Designing a nanobody against an Actinoplanes DUF4375 protein

How does a binder grip a surface where greasy side chains, glycines and charges lie side by side? Burying nonpolar atoms pays only if the shapes fit, and any polar group that loses its water needs a new partner. That is the problem posed by a largely helical site on the DUF4375 domain-containing protein from Actinoplanes.

The target sequence, possibly one domain of the protein: MNGLDTIWNQACDYGADGEVPQGTPPGIEHLASLLRVYNSAMGGGLGFALEVNEPFRVRNAIIALRYFELGEAADFLQDVLDRSLNGESPDSLPSDEDFHRLVDDGPNPISRAFKAKAAKVPADFSRQ

The starting nanobody: EVQLVESGGGLVQAGGSLRLSCVASGIIVSTHPLAWYRQPPGNERDWVATIRGDKTRYADSVKGRFTVSRDNAKNTLYLQMNSLEPEDTATYYCWDYKDHIWGQGTLVTVSS

A model of the two together, with the target as the first chain:
Amino acid sequence: MNGLDTIWNQACDYGADGEVPQGTPPGIEHLASLLRVYNSAMGGGLGFALEVNEPFRVRNAIIALRYFELGEAADFLQDVLDRSLNGESPDSLPSDEDFHRLVDDGPNPISRAFKAKAAKVPADFSRQ
Amino acid sequence: EVQLVESGGGLVQAGGSLRLSCVASGIIVSTHPLAWYRQPPGNERDWVATIRGDKTRYADSVKGRFTVSRDNAKNTLYLQMNSLEPEDTATYYCWDYKDHIWGQGTLVTVSS
């Protein structure tokens, strides 16, 4: 749908702000939480993403991954977060390559999951 | 307070070159991880290139054709784009990972 790129772009902006306006559709809020962490990881790697995002934001991204039915990626990110919070060395954390395989292998899996969810539950992406 | 302003976009023929600029205010460019993203028409905003300290990273689709750099004296981030293809048509955004700030974007159109 022509409006999906607008929603994605809006979610990028909301993710950057770190909050959404009252009344923001829940699907867009999830996408914003996810893209904040995903964009950090794509540009700077997982270690960088954990450096620049507070743990609660990473937890919100994990919730969003599950909402978009990307459970394997959600489990991966949860394991990375738990190990980081337990003080494990950056060298011992799962590699960026493993994460990228789950979220950026071939066609963008997050983009496909977003489009699929928006098609199945359009109300979650429509403003009230 | 923190502001990023992109410029240098325009219409260019396939095979051509273009250099984008991102002028920063409220930060010192050399101390912040910065990136270029792009949003093709009808598609999602995607990562293009990152500069962090002396390290650079590139998306596979632009490796060898695009170069990210900065001029600290002008507090400006650059994206040199060579061998442009119609698929590079997009609005290009500058991004500050540390402050989580987007620029307004600059449109690049590559004609065949």

Structures and outcomes alike are computed rather than measured, with each effect drawn from a comparison of predicted interfaces. Residues are numbered sequentially along each chain, not by an antibody scheme. Substitutions are always in the binder, whose three variable loops are CDR1, CDR2 and CDR3. Each mutant is built on the running best, initially the starting design, and compared with it.

1. The first mutant, I28T + V29I + P33I + H100F, changes three CDR1 residues and one in CDR3. The starting design has no reliable placement on the target, so their contacts are unknown. How would you characterise the predicted outcome? Result: essentially unchanged binding. The mutant cannot be placed reliably either, and the starting design remains the running best.

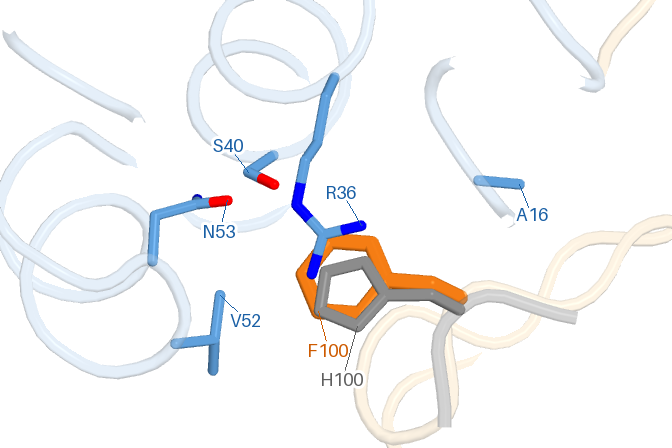
H100F near target Ala16, Arg36 and Val52, with the old side chain gray, the new one orange and target residues blue, as in all the close-ups. These views use one predicted model apiece and draw its polar contacts as dashes; the text goes by what most predictions agree on, which may be fewer bonds.

2. P33G replaces a rigid CDR1 proline, with no known contacts, by flexible glycine. Is there any predicted binding benefit? Result: none, it is a liability. A floppier loop may cost more to order, but with neither complex defined, that is only a guess.

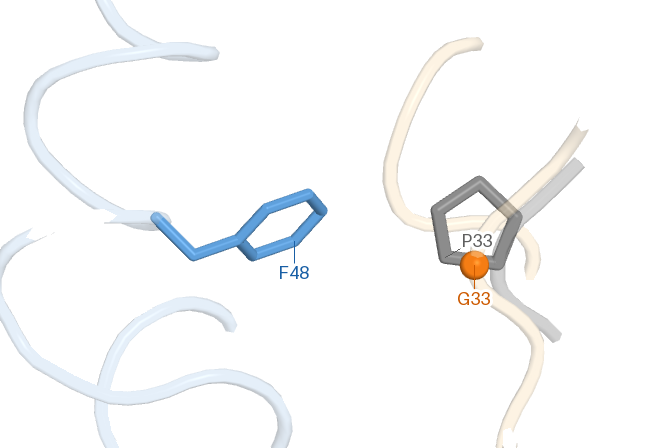
P33G near target Phe48.

3. T50S removes a methyl group from the binder's Thr50 in CDR2, whose partners are also unknown. Can you tell whether it improves or worsens predicted binding? Result: neither, it looks neutral. The hydroxyl survives and the placement stays uncertain, so we learn little about what this position needs.

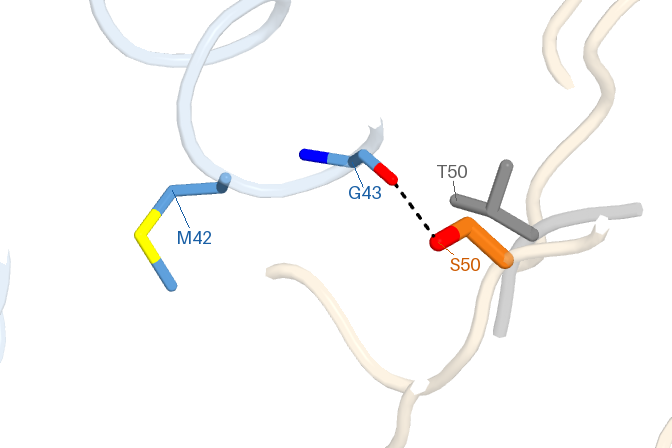
T50S near target Met42 and Gly43.

4. H32N + P33I + D99S + H100F alters two neighbours in CDR1 and two in CDR3, none with established contacts. Would this mutant be expected to hold the target more firmly? Result: no, less firmly. There is still no dependable model of the complex, and the loss cannot be assigned to any one substitution.

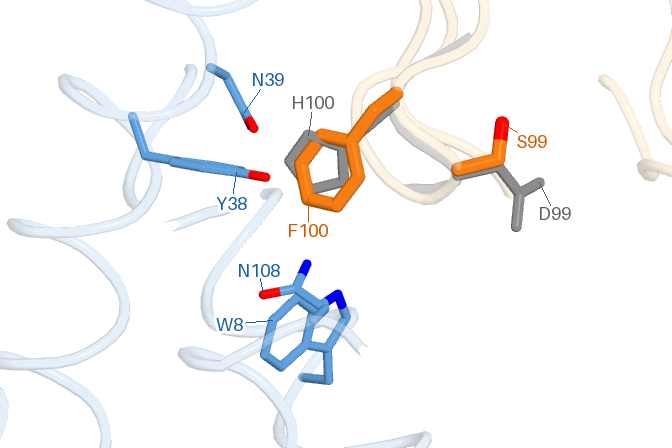
H100F and D99S near target Trp8, Tyr38, Asn39 and Asn108, with the old binder laid onto the mutant's position.

5. R57K exchanges the binder's Arg57 in CDR2, again without known partners, for another positive residue. In the model, does it tighten or loosen the complex? Result: neither, the modelled binding is about the same. No clear way of docking emerges, and the starting design stays the running best.

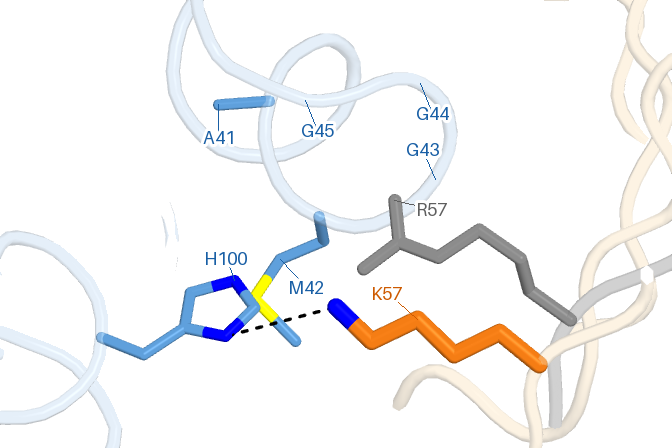
R57K near target Met42, Gly43 and Gly44.

6. P33I + G53D + Y97L + H100F touches all three loops, at positions whose contacts are so far undefined. What is the predicted binding outcome? Result: greatly improved binding, and all four substitutions enter the running best. The binder now docks convincingly. Its Ile33 rests on target Phe48, Leu97 on target Gly43 and Phe48, and Phe100 on target Ala16, Arg36 and Val52, while Asp53 has no consistent partner. A shared nonpolar patch plausibly anchors the complex. Mutants 1 and 4 also carry P33I and H100F without a gain, which suggests that Y97L, G53D or both matter, though neither is isolated here.

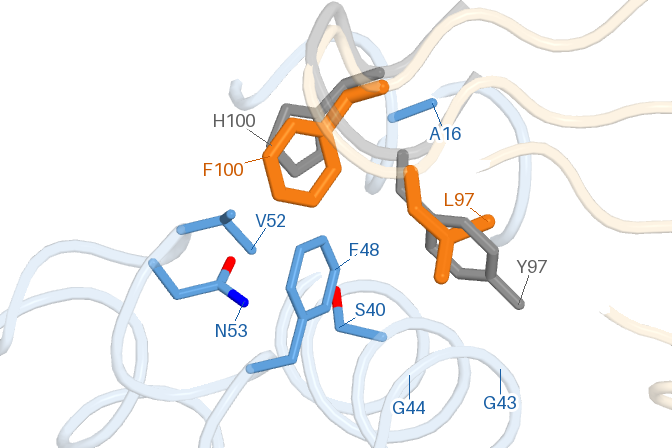
H100F and Y97L near target Ala16, Gly43, Phe48 and Val52.

7. I33V shortens the binder's Ile33, which lies against target Phe48, by one carbon. Does the model show any benefit? Result: no benefit, no harm. Valine still reaches Phe48, so either branched side chain seems adequate. The running best keeps isoleucine.

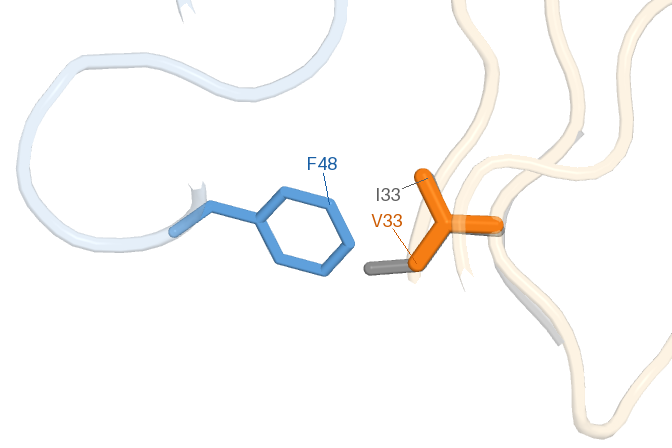
I33V near target Phe48.

8. F100L puts leucine in place of the binder's Phe100, which nestles against target Ala16, Arg36 and Val52. Does that improve or worsen predicted binding? Result: it worsens it greatly. The binder no longer has a trustworthy position on the target. Leucine is also hydrophobic, so the site probably needs the ring's breadth or flat shape as well as its greasiness.

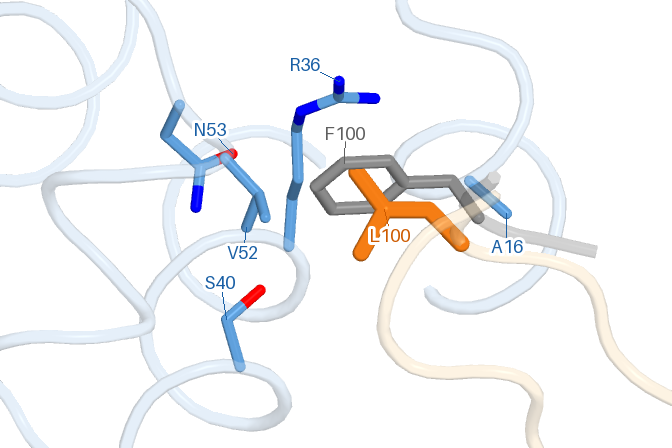
F100L near target Ala16, Arg36 and Val52.

9. F100V tries a smaller branched residue in place of the same ring, with its three target partners. Would the modelled binder hold on more firmly? Result: no, less firmly, and Phe100 stays. Valine touches only target Ala16, and the binder's Trp95 shifts from target Asn39 to Ala16. Losing Arg36 and Val52 probably accounts for the drop, but the contacts do not explain why valine suffers less than leucine.

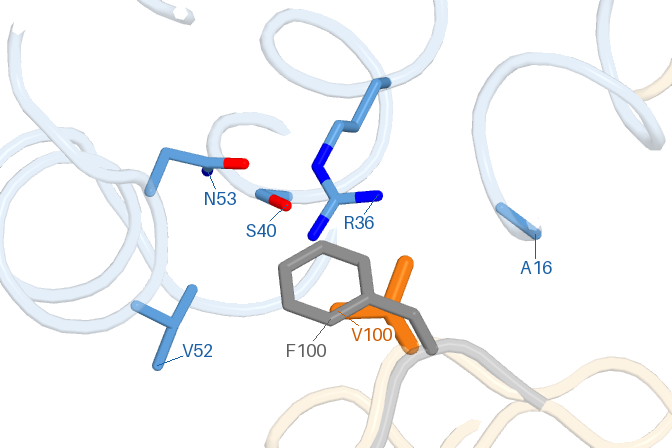
F100V near target Ala16, Arg36 and Val52.

10. K98W places a large aromatic in CDR3, where the binder's Lys98 only grazes target Phe48. Does the modelled complex tighten or loosen? Result: it tightens, and K98W joins the running best. Tryptophan spreads over target Phe48, Glu51 and Val52, probably burying surface that lysine leaves exposed. The binder's Trp95 moves from target Asn39 to Ala16, and its Arg45 loses a salt bridge to target Asp13, yet the net change is favorable.

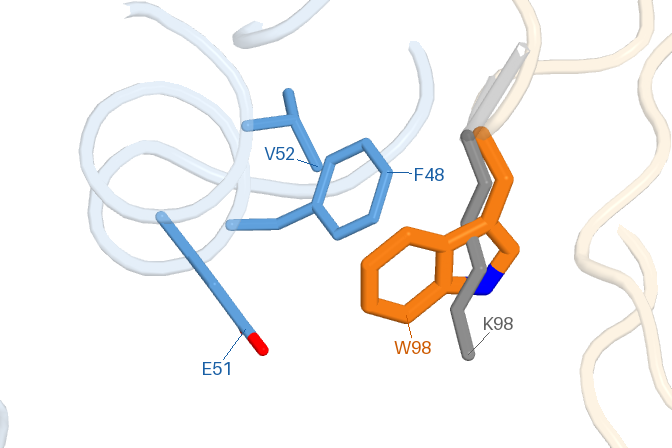
K98W near target Phe48, Glu51 and Val52.

11. W95F shrinks the binder's Trp95, at the base of CDR3, which now leans on target Ala16. How would you describe the predicted outcome? Result: greatly improved binding, so W95F is carried forward. Phenylalanine makes no lasting contact with the target, and the contacts therefore do not explain the gain. Perhaps the smaller ring lets the loop settle more comfortably.

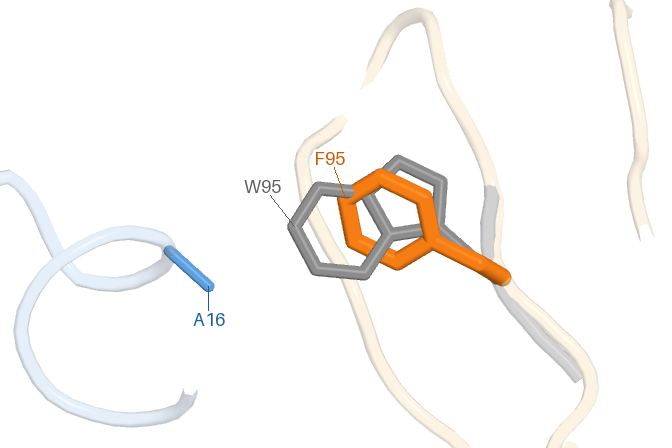
W95F near target Ala16.

12. R52P puts proline into CDR2, where the binder's Arg52 just brushes target Phe48. Any predicted benefit? Result: none, it is a liability, and arginine stays. Proline has no regular target partner. So faint a contact seems a small thing to lose, and the cost may instead come from restricting the backbone or removing the charge.

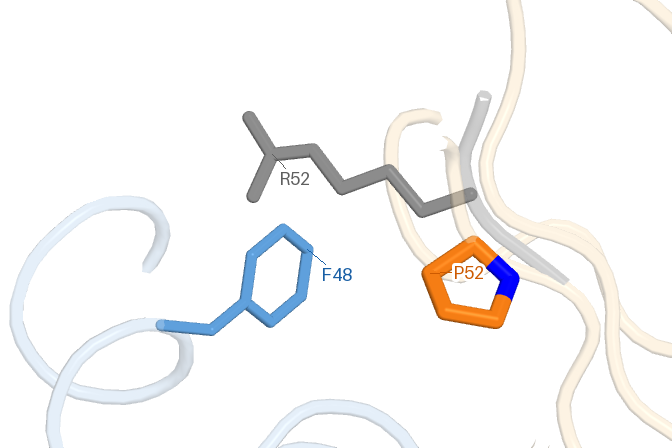
R52P near target Phe48.

13. I28T + L97Y + W98K + F100H changes the binder's Ile28, which has no stable target contact, and three CDR3 residues. Leu97 touches target Gly43 and Phe48, Trp98 now touches Phe48 and Val52, and Phe100 touches Ala16, Arg36 and Val52. Is predicted binding better or worse? Result: far worse. Thr28 and Lys98 make no steady contact, and Tyr97 meets target Ser40 and Phe48. His100 keeps target Ala16 and Arg36, hydrogen-bonding to the latter, but loses Val52. The binder's Arg52 gains a salt bridge to target Glu51, while its Gly42 and Arg57 lose hydrogen bonds to target Asp5 and Met42, respectively. The new polar contacts apparently cannot repay these losses, though no single substitution can be blamed.

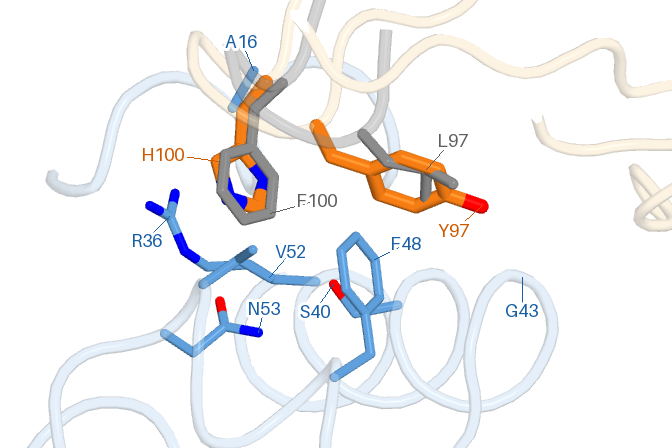
F100H and L97Y near target Ala16, Arg36, Ser40, Phe48 and Val52.

14. H32N + L97Y + W98N + F100G alters the binder's His32, which has no persistent target partner, and the same CDR3 trio covering target Phe48, Val52 and their neighbours. Would this mutant be expected to grip more firmly? Result: no, far less firmly. The model cannot place it with confidence. Removing two aromatic rings and changing the leucine probably dismantles the nonpolar patch, but the individual effects cannot be separated.

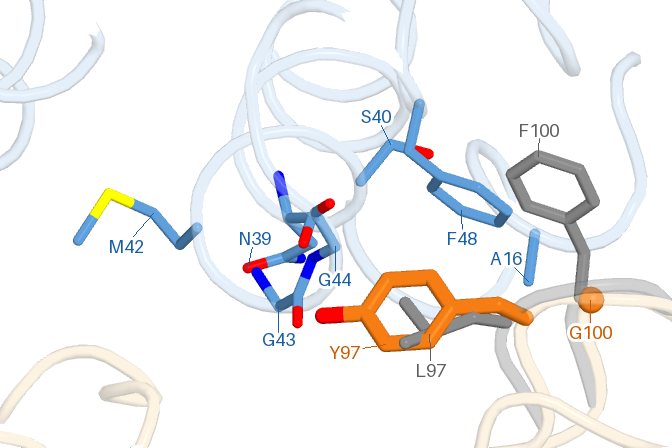
L97Y and F100G near target Ala16, Gly43 and Phe48, with the mutant laid onto the running best's position.

15. I33Y + T50P + L97Y + F100L changes four contacting binder residues. Ile33 and Leu97 share target Phe48, Thr50 hydrogen-bonds to the backbone of target Gly43, and Phe100 sits by target Ala16, Arg36 and Val52. In the model, does the complex tighten or loosen? Result: it loosens greatly, and the docking becomes uncertain. Proline cannot supply threonine's hydrogen bond, and the tyrosines may crowd each other. F100L alone was very damaging in mutant 8, however, so the other three cannot be judged from this result.

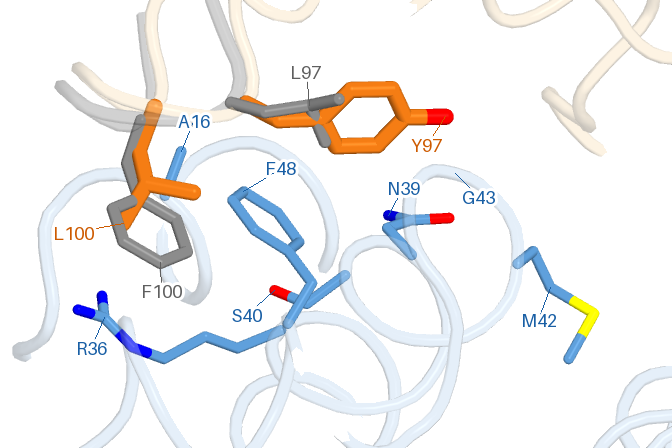
L97Y and F100L near target Ala16, Arg36, Gly43 and Phe48.

16. F100A cuts the binder's Phe100 back to a methyl group where it meets target Ala16, Arg36 and Val52. What outcome does the model predict? Result: severely impaired binding. Alanine reaches only target Ala16, and an added contact between the binder's Trp98 and target Glu51 does not compensate. Leucine, valine and alanine all fall short, which suggests a site suited to a broad, flat ring.

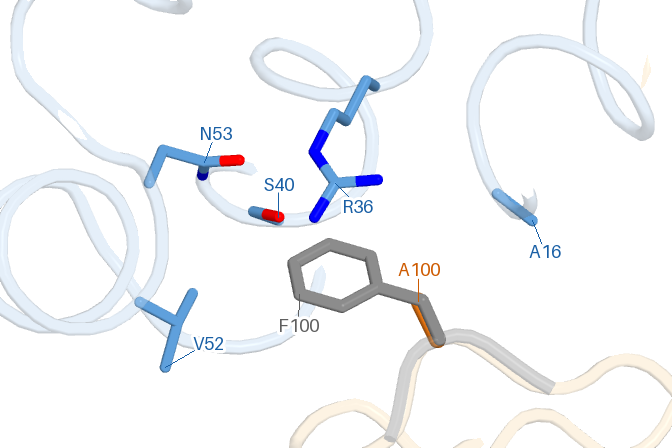
F100A near target Ala16, Arg36 and Val52.

17. L97Y, on its own, replaces the binder's leucine lying against target Gly43 and Phe48. Is any binding benefit predicted? Result: none, it is a major liability. Tyrosine keeps both partners and adds target Ser40. In the binder's framework, Glu44 and Arg45 gain salt bridges to target Lys115 and Asp13, respectively, but Glu44 leaves target Asn108 and Ser111, and Gly42 loses its backbone hydrogen bond to target Asp5. The longer ring may fit poorly and shift the whole binder. This result supports a role for Y97L in the gain of mutant 6.

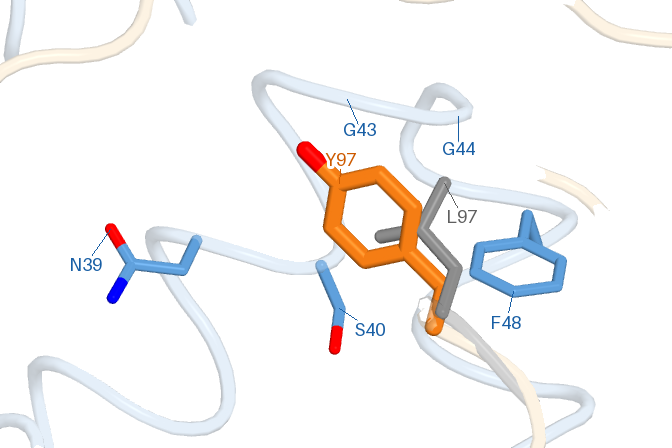
L97Y near target Ser40, Gly43 and Phe48.

The overall best is mutant 11, which carries P33I + G53D + W95F + Y97L + K98W + H100F. It has a confidently modelled interface and is predicted to bind far better than the starting design.

Its sequence: EVQLVESGGGLVQAGGSLRLSCVASGIIVSTHILAWYRQPPGNERDWVATIRDDKTRYADSVKGRFTVSRDNAKNTLYLQMNSLEPEDTATYYCFDLWDFIWGQGTLVTVSS

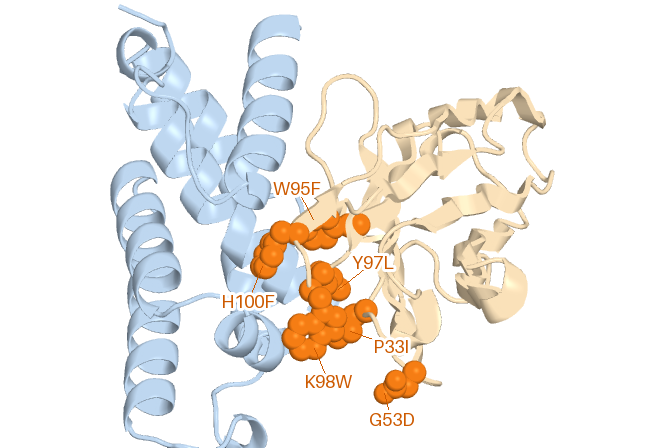
The whole final complex, with the target pale blue, the binder pale orange and side chains that differ from the start as orange spheres.

What does this target want from a binder? The predictions favor nonpolar cover for target Phe48 and Val52, with a distinct shape at each binder position: isoleucine or valine at 33, leucine at 97 and tryptophan at 98. At 100 they favor phenylalanine, spanning target Ala16, Arg36 and Val52. At 95 they prefer phenylalanine to tryptophan, despite its lack of steady contact. Asp53 is carried along, but its own contribution is unknown.

Around that core, the model uses polar side chains to meet the target's backbone: binder Tyr37 bonds to Asn39 and Gly43, Thr50 to Gly43, and Arg57 to Met42 and Gly43. Binder Trp47 covers target Met42 and Gly43, and Trp102 lies on target Cys12. Binder Gln39 and Arg45 hydrogen-bond to target Asn9, Gly42 to target Asp5, and Glu44 to target Ser111. None of these is tested alone in a well-defined complex, nor is the possible repulsion between binder Asp46 and target Asp104.

The predictions argue against tyrosine at binder position 97, aliphatic replacements at 100 and proline at 52. They also caution against trading good packing for salt bridges, since mutants 13 and 17 both gain such bridges and are predicted to bind far worse.